# Shaping a minibinder for a Terriglobia cupin

A tyrosine on a surface loop marks this site, with leucines and charged side chains nearby. The target is a cupin type-1 domain-containing protein from Terriglobia, possibly just one domain of it.

Target sequence: MRTLFALTLFTILPALAQTPGDHSRVPPARVPSPYLSAADAQAGLNQLDPKLIASYTGGAVQVGKGLNATVRRRARGPQYAITHPREIEYMVITKGSATLVTGGTLIPPTIDSDPYPNADPNALIRSAKGVQGGLARKVGPGDVIVNLPGTAHWFSEIDGEIEYAEIRVPNVDPAPGIEPFAVSPKK

Starting binder, 68 residues: MIKLSKLTKDELLFLMVLADNKKEGGAMPTEEEMKIFGINDEQYKKLKEIAKANDPSELFDELQDELF

Modelled complex:
């Protein structure tokens, strides 16, 4: 009766309780896209305390709450080698240059998630010592790096400062048969 | 909820490090990173409990507003 009322809006049987909105390709209204201009990213990074930028973690400005999208600045000095067991991380270099090592094996001791019983199984794993092996590449503005789940990444040397956007997609497994981008030094 | 205004600047900065790391799964800091901020073990225990009790993204945003 109510479905029919809504459907005087609609009829019997096979389609059960469908309304025009249920099949519409028109999405509900959304707020505008979260947005961080290059100028605002620079202003935010420039306001950070130098201790954050010099830390193993680096300085960060978030694009928006809960989006796993961050603009980061790191200074020359010691860096963590990092792996994300169950995330893809996209890096887009925007300023500066560094040697980035990808792949290889974290050099012990490793620093993993908090040992409490409810530790996130997706937690990053780090080494303050770096990686053994892997592919070292000089990276600079415009370069794109994709760290697939489990791929270590480490800035082994930063030329003053480096800035990049980082975007993480948590809990993503590659589809069967998808190969990582080959960082193959052709020749 | 602990009021952030009762923390020192170095404690606020290190809590920002913890919130940032917790967004990535809550990895523990090294002793070397704690030394950069002058954070001792007692301060770390306090800050760790704050970081664990709060949503990492919300905590990061609050810290950014408090510090900057």
């Amino acid at each position: 009766m109510r479905t029919l009322f809504a459907l005087t809006l609609f009829t019997i049987l096979p389609a059960l309780a469908q309304t025009p909105g249920d099949h519409s390709r028109v999405p509900p209204a959304r707020v505008p896209s979260p947005y961080l201009s290059a100028a605002d990213a620079q202003a935010g990074l420039n306001q950070l305390d130098p201790k954050l930028i010099a830390s193993y973690t680096g300085g960060a400005v978030q694009v928006g709450k809960g989006l796993n999208a961050t603009v980061r600045r790191r200074a020359r000095g010691p860096q963590y080698a990092i792996t994300h067991p169950r995330e893809i991380e996209y890096m887009v270099i925007t300023k500066g240059s560094a040697t980035l090592v990808t792949g290889g094996t974290l050099i012990p001791p490793t620093i993993d998630s908090d040992p409490y019983p409810n530790a996130d199984p997706n937690a990053l794993i780090r080494s303050a010592k770096g990686v053994q092996g892997g592919l070292a590449r000089k990276v600079g503005p415009g370069d794109v790096i994709v760290n697939l789940p489990g791929t270590a990444h480490w800035f082994s040397e930063i030329d003053g400062e480096i800035e990049y956007a980082e975007i993480r997609v948590p809990n993503v497994d590659p589809a069967p048969g998808i190969e990582p981008f080959a960082v193959s030094p052709k020749k | 909820m602990i009021k952030l205004s009762k923390l020192t600047k170095d404690e606020l900065l290190f809590l920002m490090v913890l919130a940032d790391n917790k967004k990535e799964g809550g990895a523990m800091p090294t002793e070397e990173e704690m030394k950069i901020f002058g954070i001792n073990d007692e301060q770390y225990k306090k800050l760790k409990e704050i970081a664990k009790a709060n949503d990492p993204s919300e905590l990061f945003d609050e810290l950014q507003d408090e510090l900057f």

All structures and outcomes here are computational predictions, not experimental measurements. Each candidate changes binder residues in the incumbent, the best design so far, and is compared with it.

## Glu24→Lys and Lys48→Tyr

Q: Glu24 forms a salt bridge with target Arg72, and Lys48 with target Asp114. What happens when these become lysine and tyrosine?

A: Expected binding stays about the same, so the incumbent remains. Both bridges disappear, and Lys24 sits near target Arg72 and Arg74. Escaping Glu24's repulsion from target Glu166 may partly compensate.

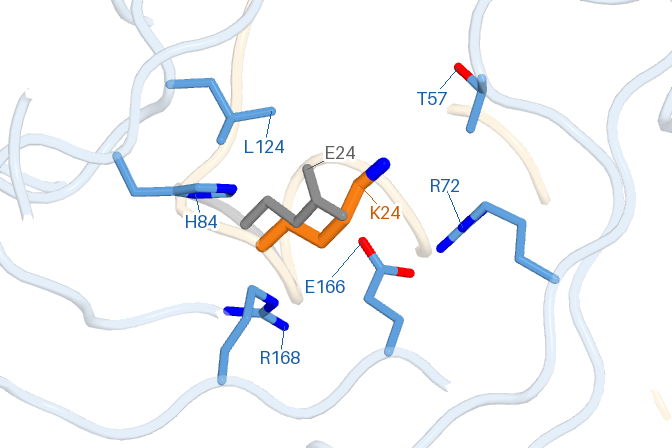
Glu24→Lys near target Arg72, Glu166 and Arg168, with the old side chain gray, the new one orange and target residues blue. Only one of the repeated predictions is pictured each time, with dashes for its possible hydrogen bonds; some don't hold up in repeat predictions, and the text doesn't count them.

## Gly26→Ala and Met28→Lys

Q: In the binder's loop, Gly26 hydrogen-bonds to target Asp114 backbone to backbone, while Met28 rests against it. How do alanine and lysine fare?

A: This candidate is expected to be a stronger binder and becomes the incumbent. Ala26 meets target Leu124, and Lys28 keeps a backbone hydrogen bond to target Arg126. The added methyl may supply useful nonpolar contact.

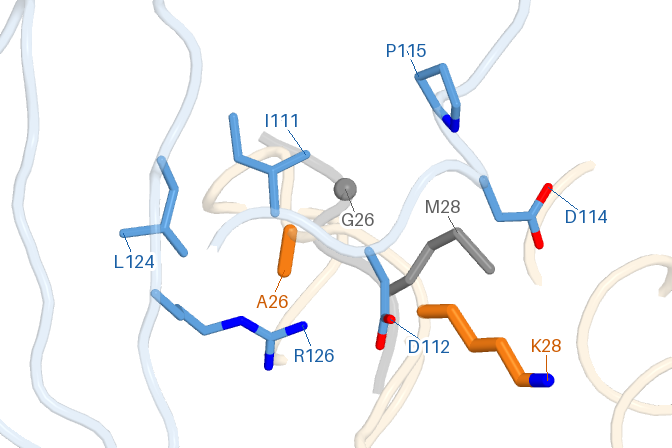
Gly26→Ala and Met28→Lys beside target Asp114, Leu124 and Arg126.

## Val17→Tyr and Ile36→Tyr

Q: Val17 grazes target Leu52, Ser55 and Thr57, and Ile36 touches Ser55. What do tyrosines do here?

A: They give what is expected to be a weaker binder. Both rings make contact, but binder Asp20 and Asn21 lose target Thr57, suggesting that the added bulk displaces the first helix.

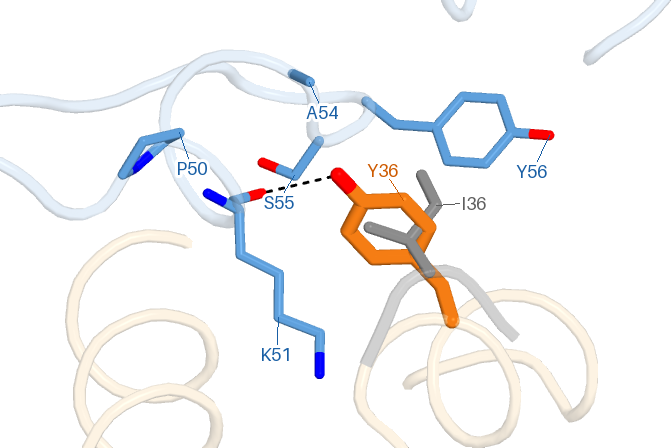
Ile36→Tyr near target Lys51, Ser55 and Tyr56.

## Lys28→Ala and Thr30→Ile

Q: Lys28 holds target Arg126 through its backbone, and Thr30 hydrogen-bonds to target Tyr80. What follows from making them alanine and isoleucine?

A: A stronger binder is expected, and both changes carry forward. Ala28 keeps the backbone bond, while Ile30 nestles against target Tyr56, Tyr80 and Ile111. That aromatic and aliphatic patch plausibly prefers hydrocarbon to a hydroxyl.

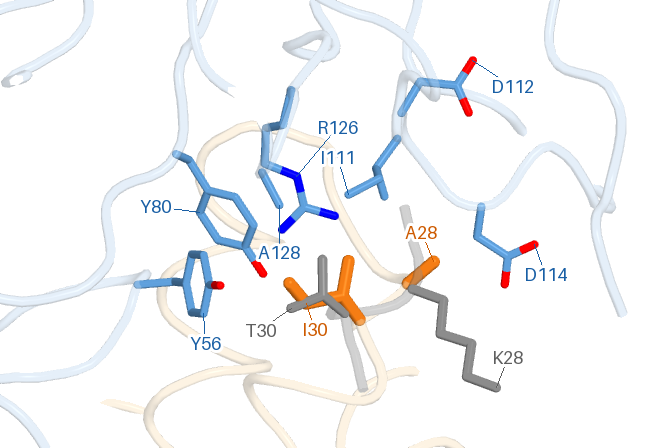
Lys28→Ala and Thr30→Ile near target Tyr56, Tyr80, Ile111 and Arg126.

## Ile30→Thr and Glu31→Pro

Q: Ile30 lies on target Tyr56, Tyr80 and Ile111, while Glu31 has no lasting partner. How do threonine and proline compare?

A: The candidate is expected to be a weaker binder. Thr30 misses target Tyr56, and Pro31 makes no steady contact. Reduced packing may be responsible, though proline could also alter the second helix.

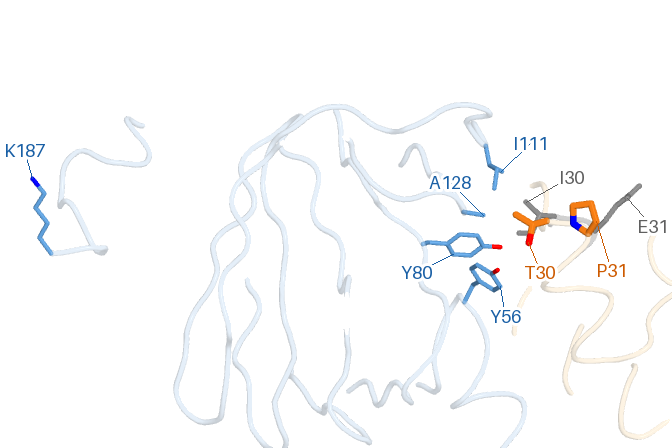
Ile30→Thr and Glu31→Pro near target Tyr56, Tyr80 and Ile111.

## Asp20→Phe and Glu33→Ser

Q: Asp20 pairs with target Arg72, and Glu33 hydrogen-bonds to target Tyr56, Thr57 and Tyr80. What if phenylalanine and serine replace these acids?

A: A much weaker binder is expected, with no reliable placement on the target. Phenylalanine cannot form a salt bridge and serine has little reach, so either change could remove an anchor.

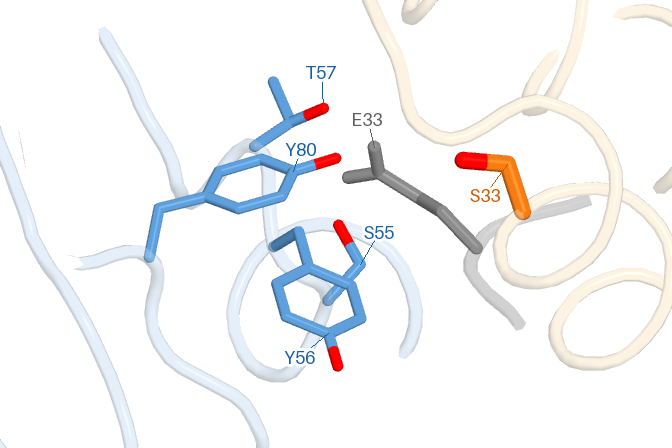
Glu33→Ser near target Tyr56, Thr57 and Tyr80.

## Lys23→Arg and Phe60→Tyr

Q: Lys23 hydrogen-bonds to target Gln62, and Phe60 lies against target Ala60 and Gln62. What comes of arginine and tyrosine?

A: The result is expected to be a stronger binder and takes over as incumbent. Tyr60 adds a hydrogen bond to target Ala60's backbone, and binder Glu58 gains a salt bridge to target Lys65. Arg23 still reaches Gln62 but approaches the like charges of target Arg72 and Arg168, so the new hydroxyl seems the likelier help.

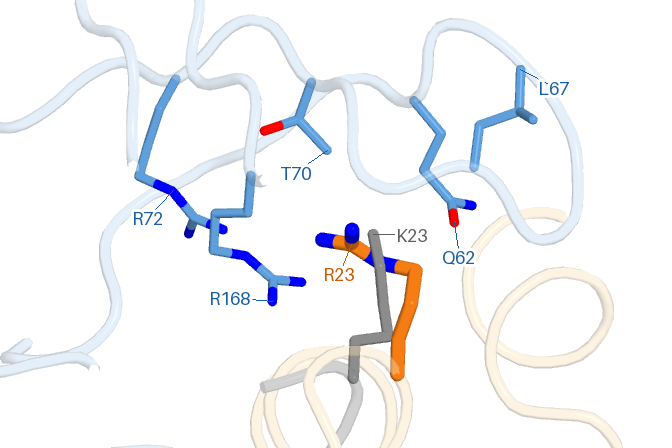
Lys23→Arg near target Gln62, Arg72 and Arg168.

## Lys9→His and Leu13→His

Q: Lys9 forms a salt bridge with target Asp49, which Leu13 also touches. How does histidine serve at both positions?

A: This version is expected to be a far weaker binder. Both histidines hydrogen-bond to Asp49, but the bridge is gone, as is binder Glu58's bridge to target Lys65. Mostly neutral histidine probably substitutes poorly for a full charge or a greasy side chain.

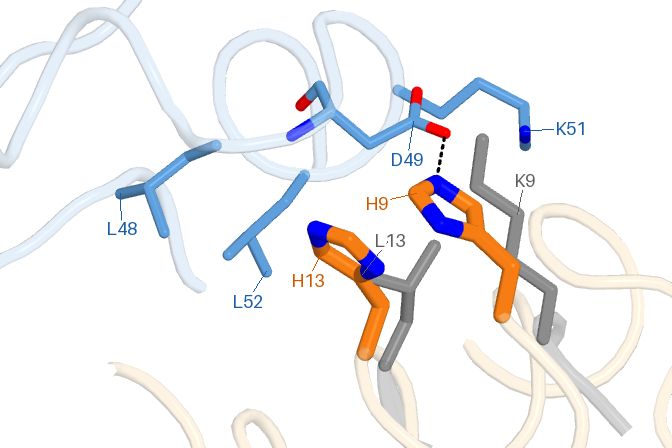
Lys9→His and Leu13→His near target Asp49 and Leu52.

## Ala51→Leu and Asp61→His

Q: Binder Ala51 has no regular target contact, while Asp61 hydrogen-bonds to target Gln62. What do leucine and histidine bring?

A: The expectation is a weaker binder. Neither new residue engages the target steadily, and binder Arg23 and Ser57 also lose hydrogen bonds to Gln62. Asp61 may help organize that polar cluster.

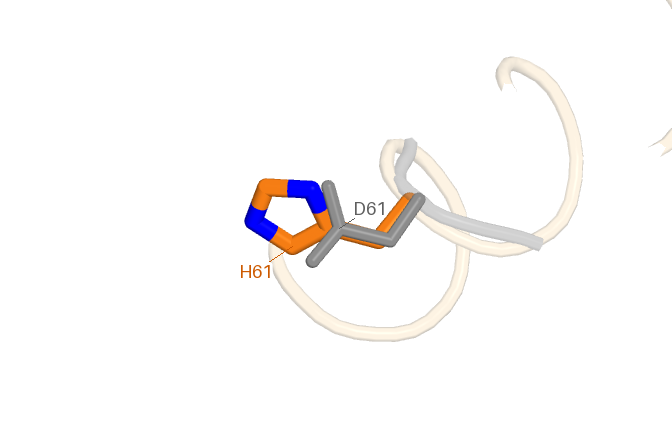
Asp61→His, with the old binder laid onto the new pose and no target residue close enough to draw.

## Lys22→Glu and Glu33→Asp

Q: Lys22 has no stable partner, and Glu33 hydrogen-bonds to the backbone of target Tyr56 and Thr57. What about reversing the first charge and shortening the second side chain?

A: Together they are expected to make a much weaker binder. Asp33 keeps those bonds, Glu22 only brushes target Asn118, and binder Ile30 loses target Ile111. A shorter acid might shift the neighboring loop, but the contacts hardly explain so large a drop.

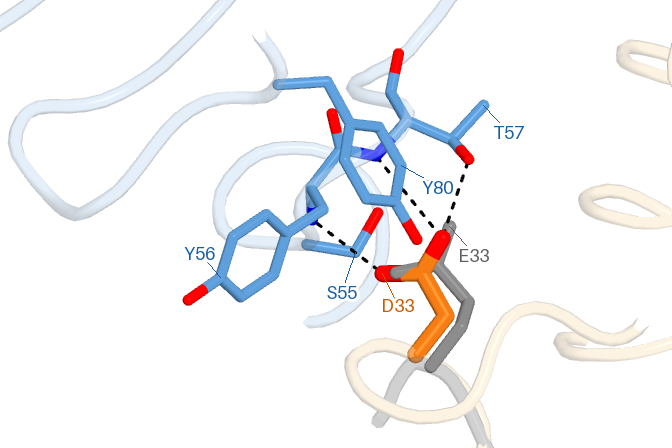
Glu33→Asp beside target Tyr56 and Thr57.

## Val17→Ala and Ile30→Thr

Q: Val17 touches target Thr57, and Ile30 here contacts target Tyr80 and Ile111. How does trimming them to alanine and threonine turn out?

A: The trimmed candidate is expected to be a weaker binder. Both positions keep their partners, so the cause is unclear, though smaller side chains may bury less nonpolar surface.

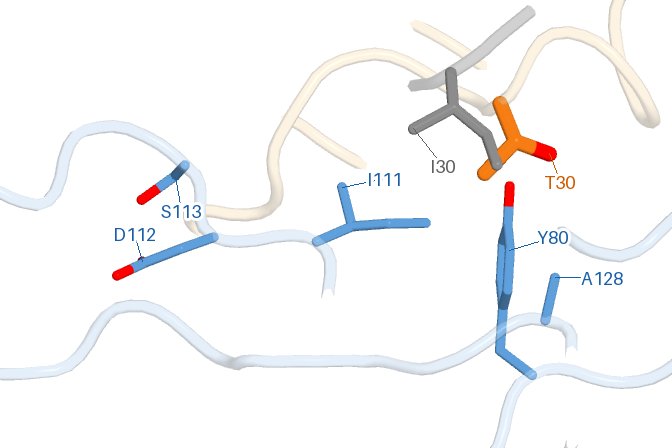
Ile30→Thr near target Tyr80 and Ile111.

## Asp10→Lys and Met16→Gln

Q: On the first helix, Asp10 pairs with target Lys51, and Met16 leans on target Leu52. What is the effect of lysine and glutamine?

A: The pair yields what is expected to be a stronger binder, now the incumbent. Lys10 finds no consistent partner and Gln16 only skims Leu52, so local contacts do not explain it. A small repositioning may: binder Ala27 gains a backbone hydrogen bond to target Arg126.

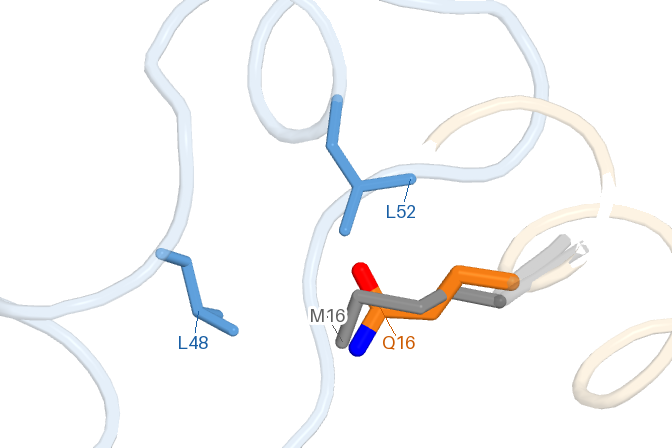
Met16→Gln near target Leu48 and Leu52.

## Glu24→Pro and Glu33→Lys

Q: Glu24 pairs with target Arg72, while Glu33 hydrogen-bonds to target Tyr56 and Thr57. How are proline and lysine received?

A: A far weaker binder is expected, and no dependable pose emerges. Lysine cannot accept the hydrogen bonds that glutamate does, and proline may distort the first helix's end. Either could be responsible.

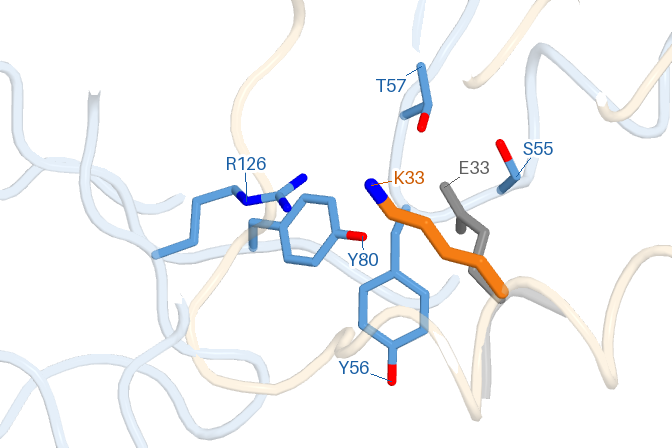
Glu33→Lys, with the variant laid onto the earlier design's pose, near target Tyr56, Thr57 and Arg126.

## Ile30→Leu and Tyr60→Phe

Q: Ile30 contacts target Tyr56, Tyr80 and Ile111, and Tyr60 hydrogen-bonds to target Ala60's backbone. How do their close relatives leucine and phenylalanine perform?

A: This candidate is expected to be a much weaker binder. Leu30 trades target Tyr56 for Ala128, Phe60 loses the hydrogen bond, and binder Ala27 releases target Arg126. Isoleucine's branching and tyrosine's hydroxyl may both matter.

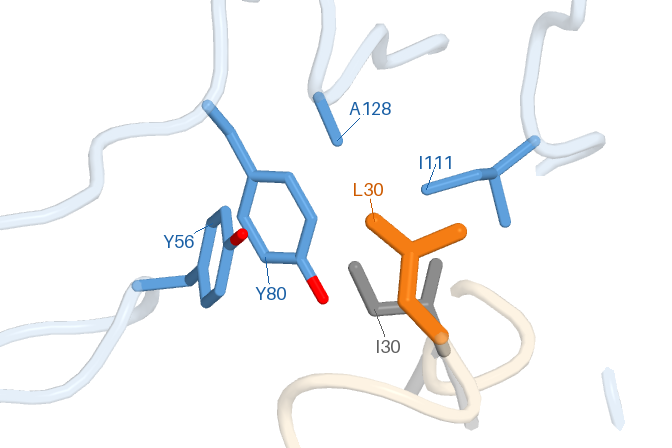
Ile30→Leu among target Tyr56, Tyr80, Ile111 and Ala128.

## Gln16→Leu and Ile30→Thr

Q: Gln16 lightly touches target Leu52, and Ile30 sits against target Tyr56, Tyr80 and Ile111. What if they become leucine and threonine?

A: The combination is expected to be a far weaker binder. Leu16 presses against Leu52 and Thr30 hydrogen-bonds to Tyr80, but Thr30 misses Tyr56 and binder Glu33 loses its bond to that residue's backbone. A looser hold on Tyr56 may outweigh the new contacts.

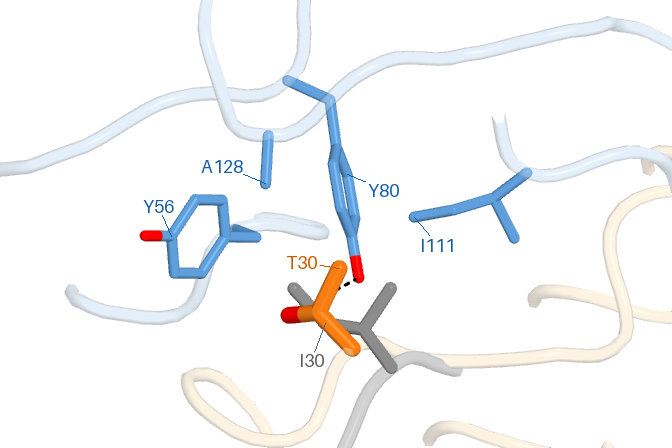
Ile30→Thr beside target Tyr56, Tyr80 and Ile111.

## Asn21→Glu and Ile36→Phe

Q: Asn21 hydrogen-bonds to target Thr57 and Arg126, and Ile36 rests on target Tyr56. Where do glutamate and phenylalanine lead?

A: The candidate is expected to be neither a stronger nor a weaker binder, and the incumbent stays. Glu21 keeps only Thr57, while Phe36 moves to target Lys51, Ala54 and Ser55. Gains and losses may cancel.

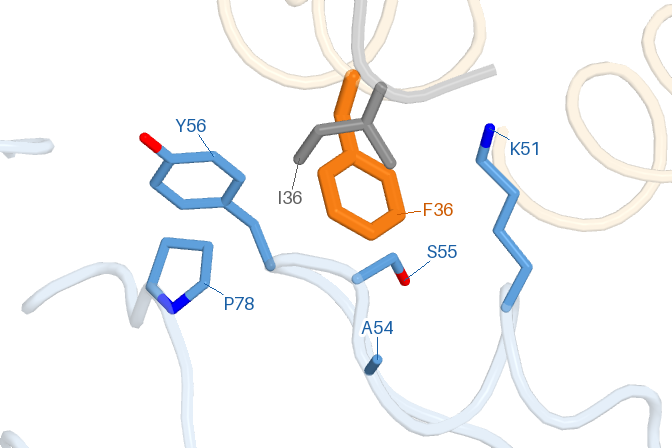
Ile36→Phe near target Lys51, Ala54, Ser55 and Tyr56.

## The resulting design

The best design carries Asp10→Lys, Met16→Gln, Lys23→Arg, Gly26→Ala, Met28→Ala, Thr30→Ile and Phe60→Tyr. It is expected to be a much stronger binder than the start, and its interface is predicted with confidence.

Final sequence: MIKLSKLTKKELLFLQVLADNKREGAAAPIEEEMKIFGINDEQYKKLKEIAKANDPSELYDELQDELF

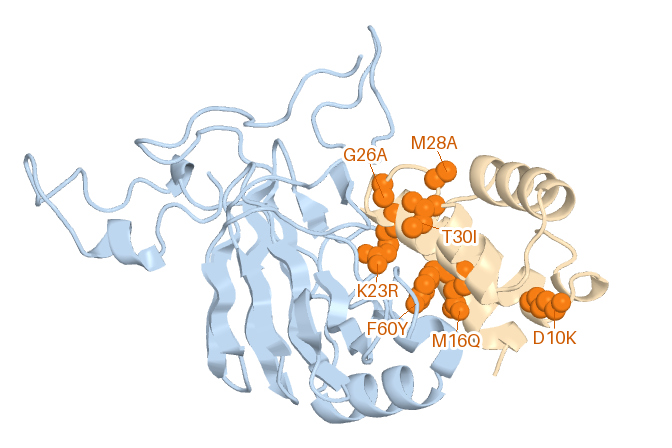
The whole final complex, with the target pale blue, the binder pale orange and side chains that differ from the start as orange spheres.

## What this target wants

Because changes come in pairs, each residue's role is an inference. The predictions favor a branched nonpolar isoleucine at binder position 30, against target Tyr56, Tyr80 and Ile111, and a full-length glutamate at 33, accepting hydrogen bonds from target Tyr56 and Thr57. Small alanines suit binder positions 26 to 28, where the loop touches target Leu124 and its backbone holds Arg126.

Along the first helix, they favor a positive Lys9 and nonpolar Leu13 at target Asp49, a medium-sized Val17 at Thr57, and an acidic Asp20 at Arg72. On the last helix, they favor Tyr60's hydroxyl toward target Ala60 and Asp61's carboxylate toward Gln62. Binder positions 24 and 48 appear less dependent on charge.

The predictions disfavor candidates with threonine or leucine at binder position 30, serine, aspartate or lysine at 33, histidine at 9, 13 or 61, and tyrosine or alanine at 17. They give no reliable reward for extra contacts that come with a looser grip around target Tyr56 and Thr57.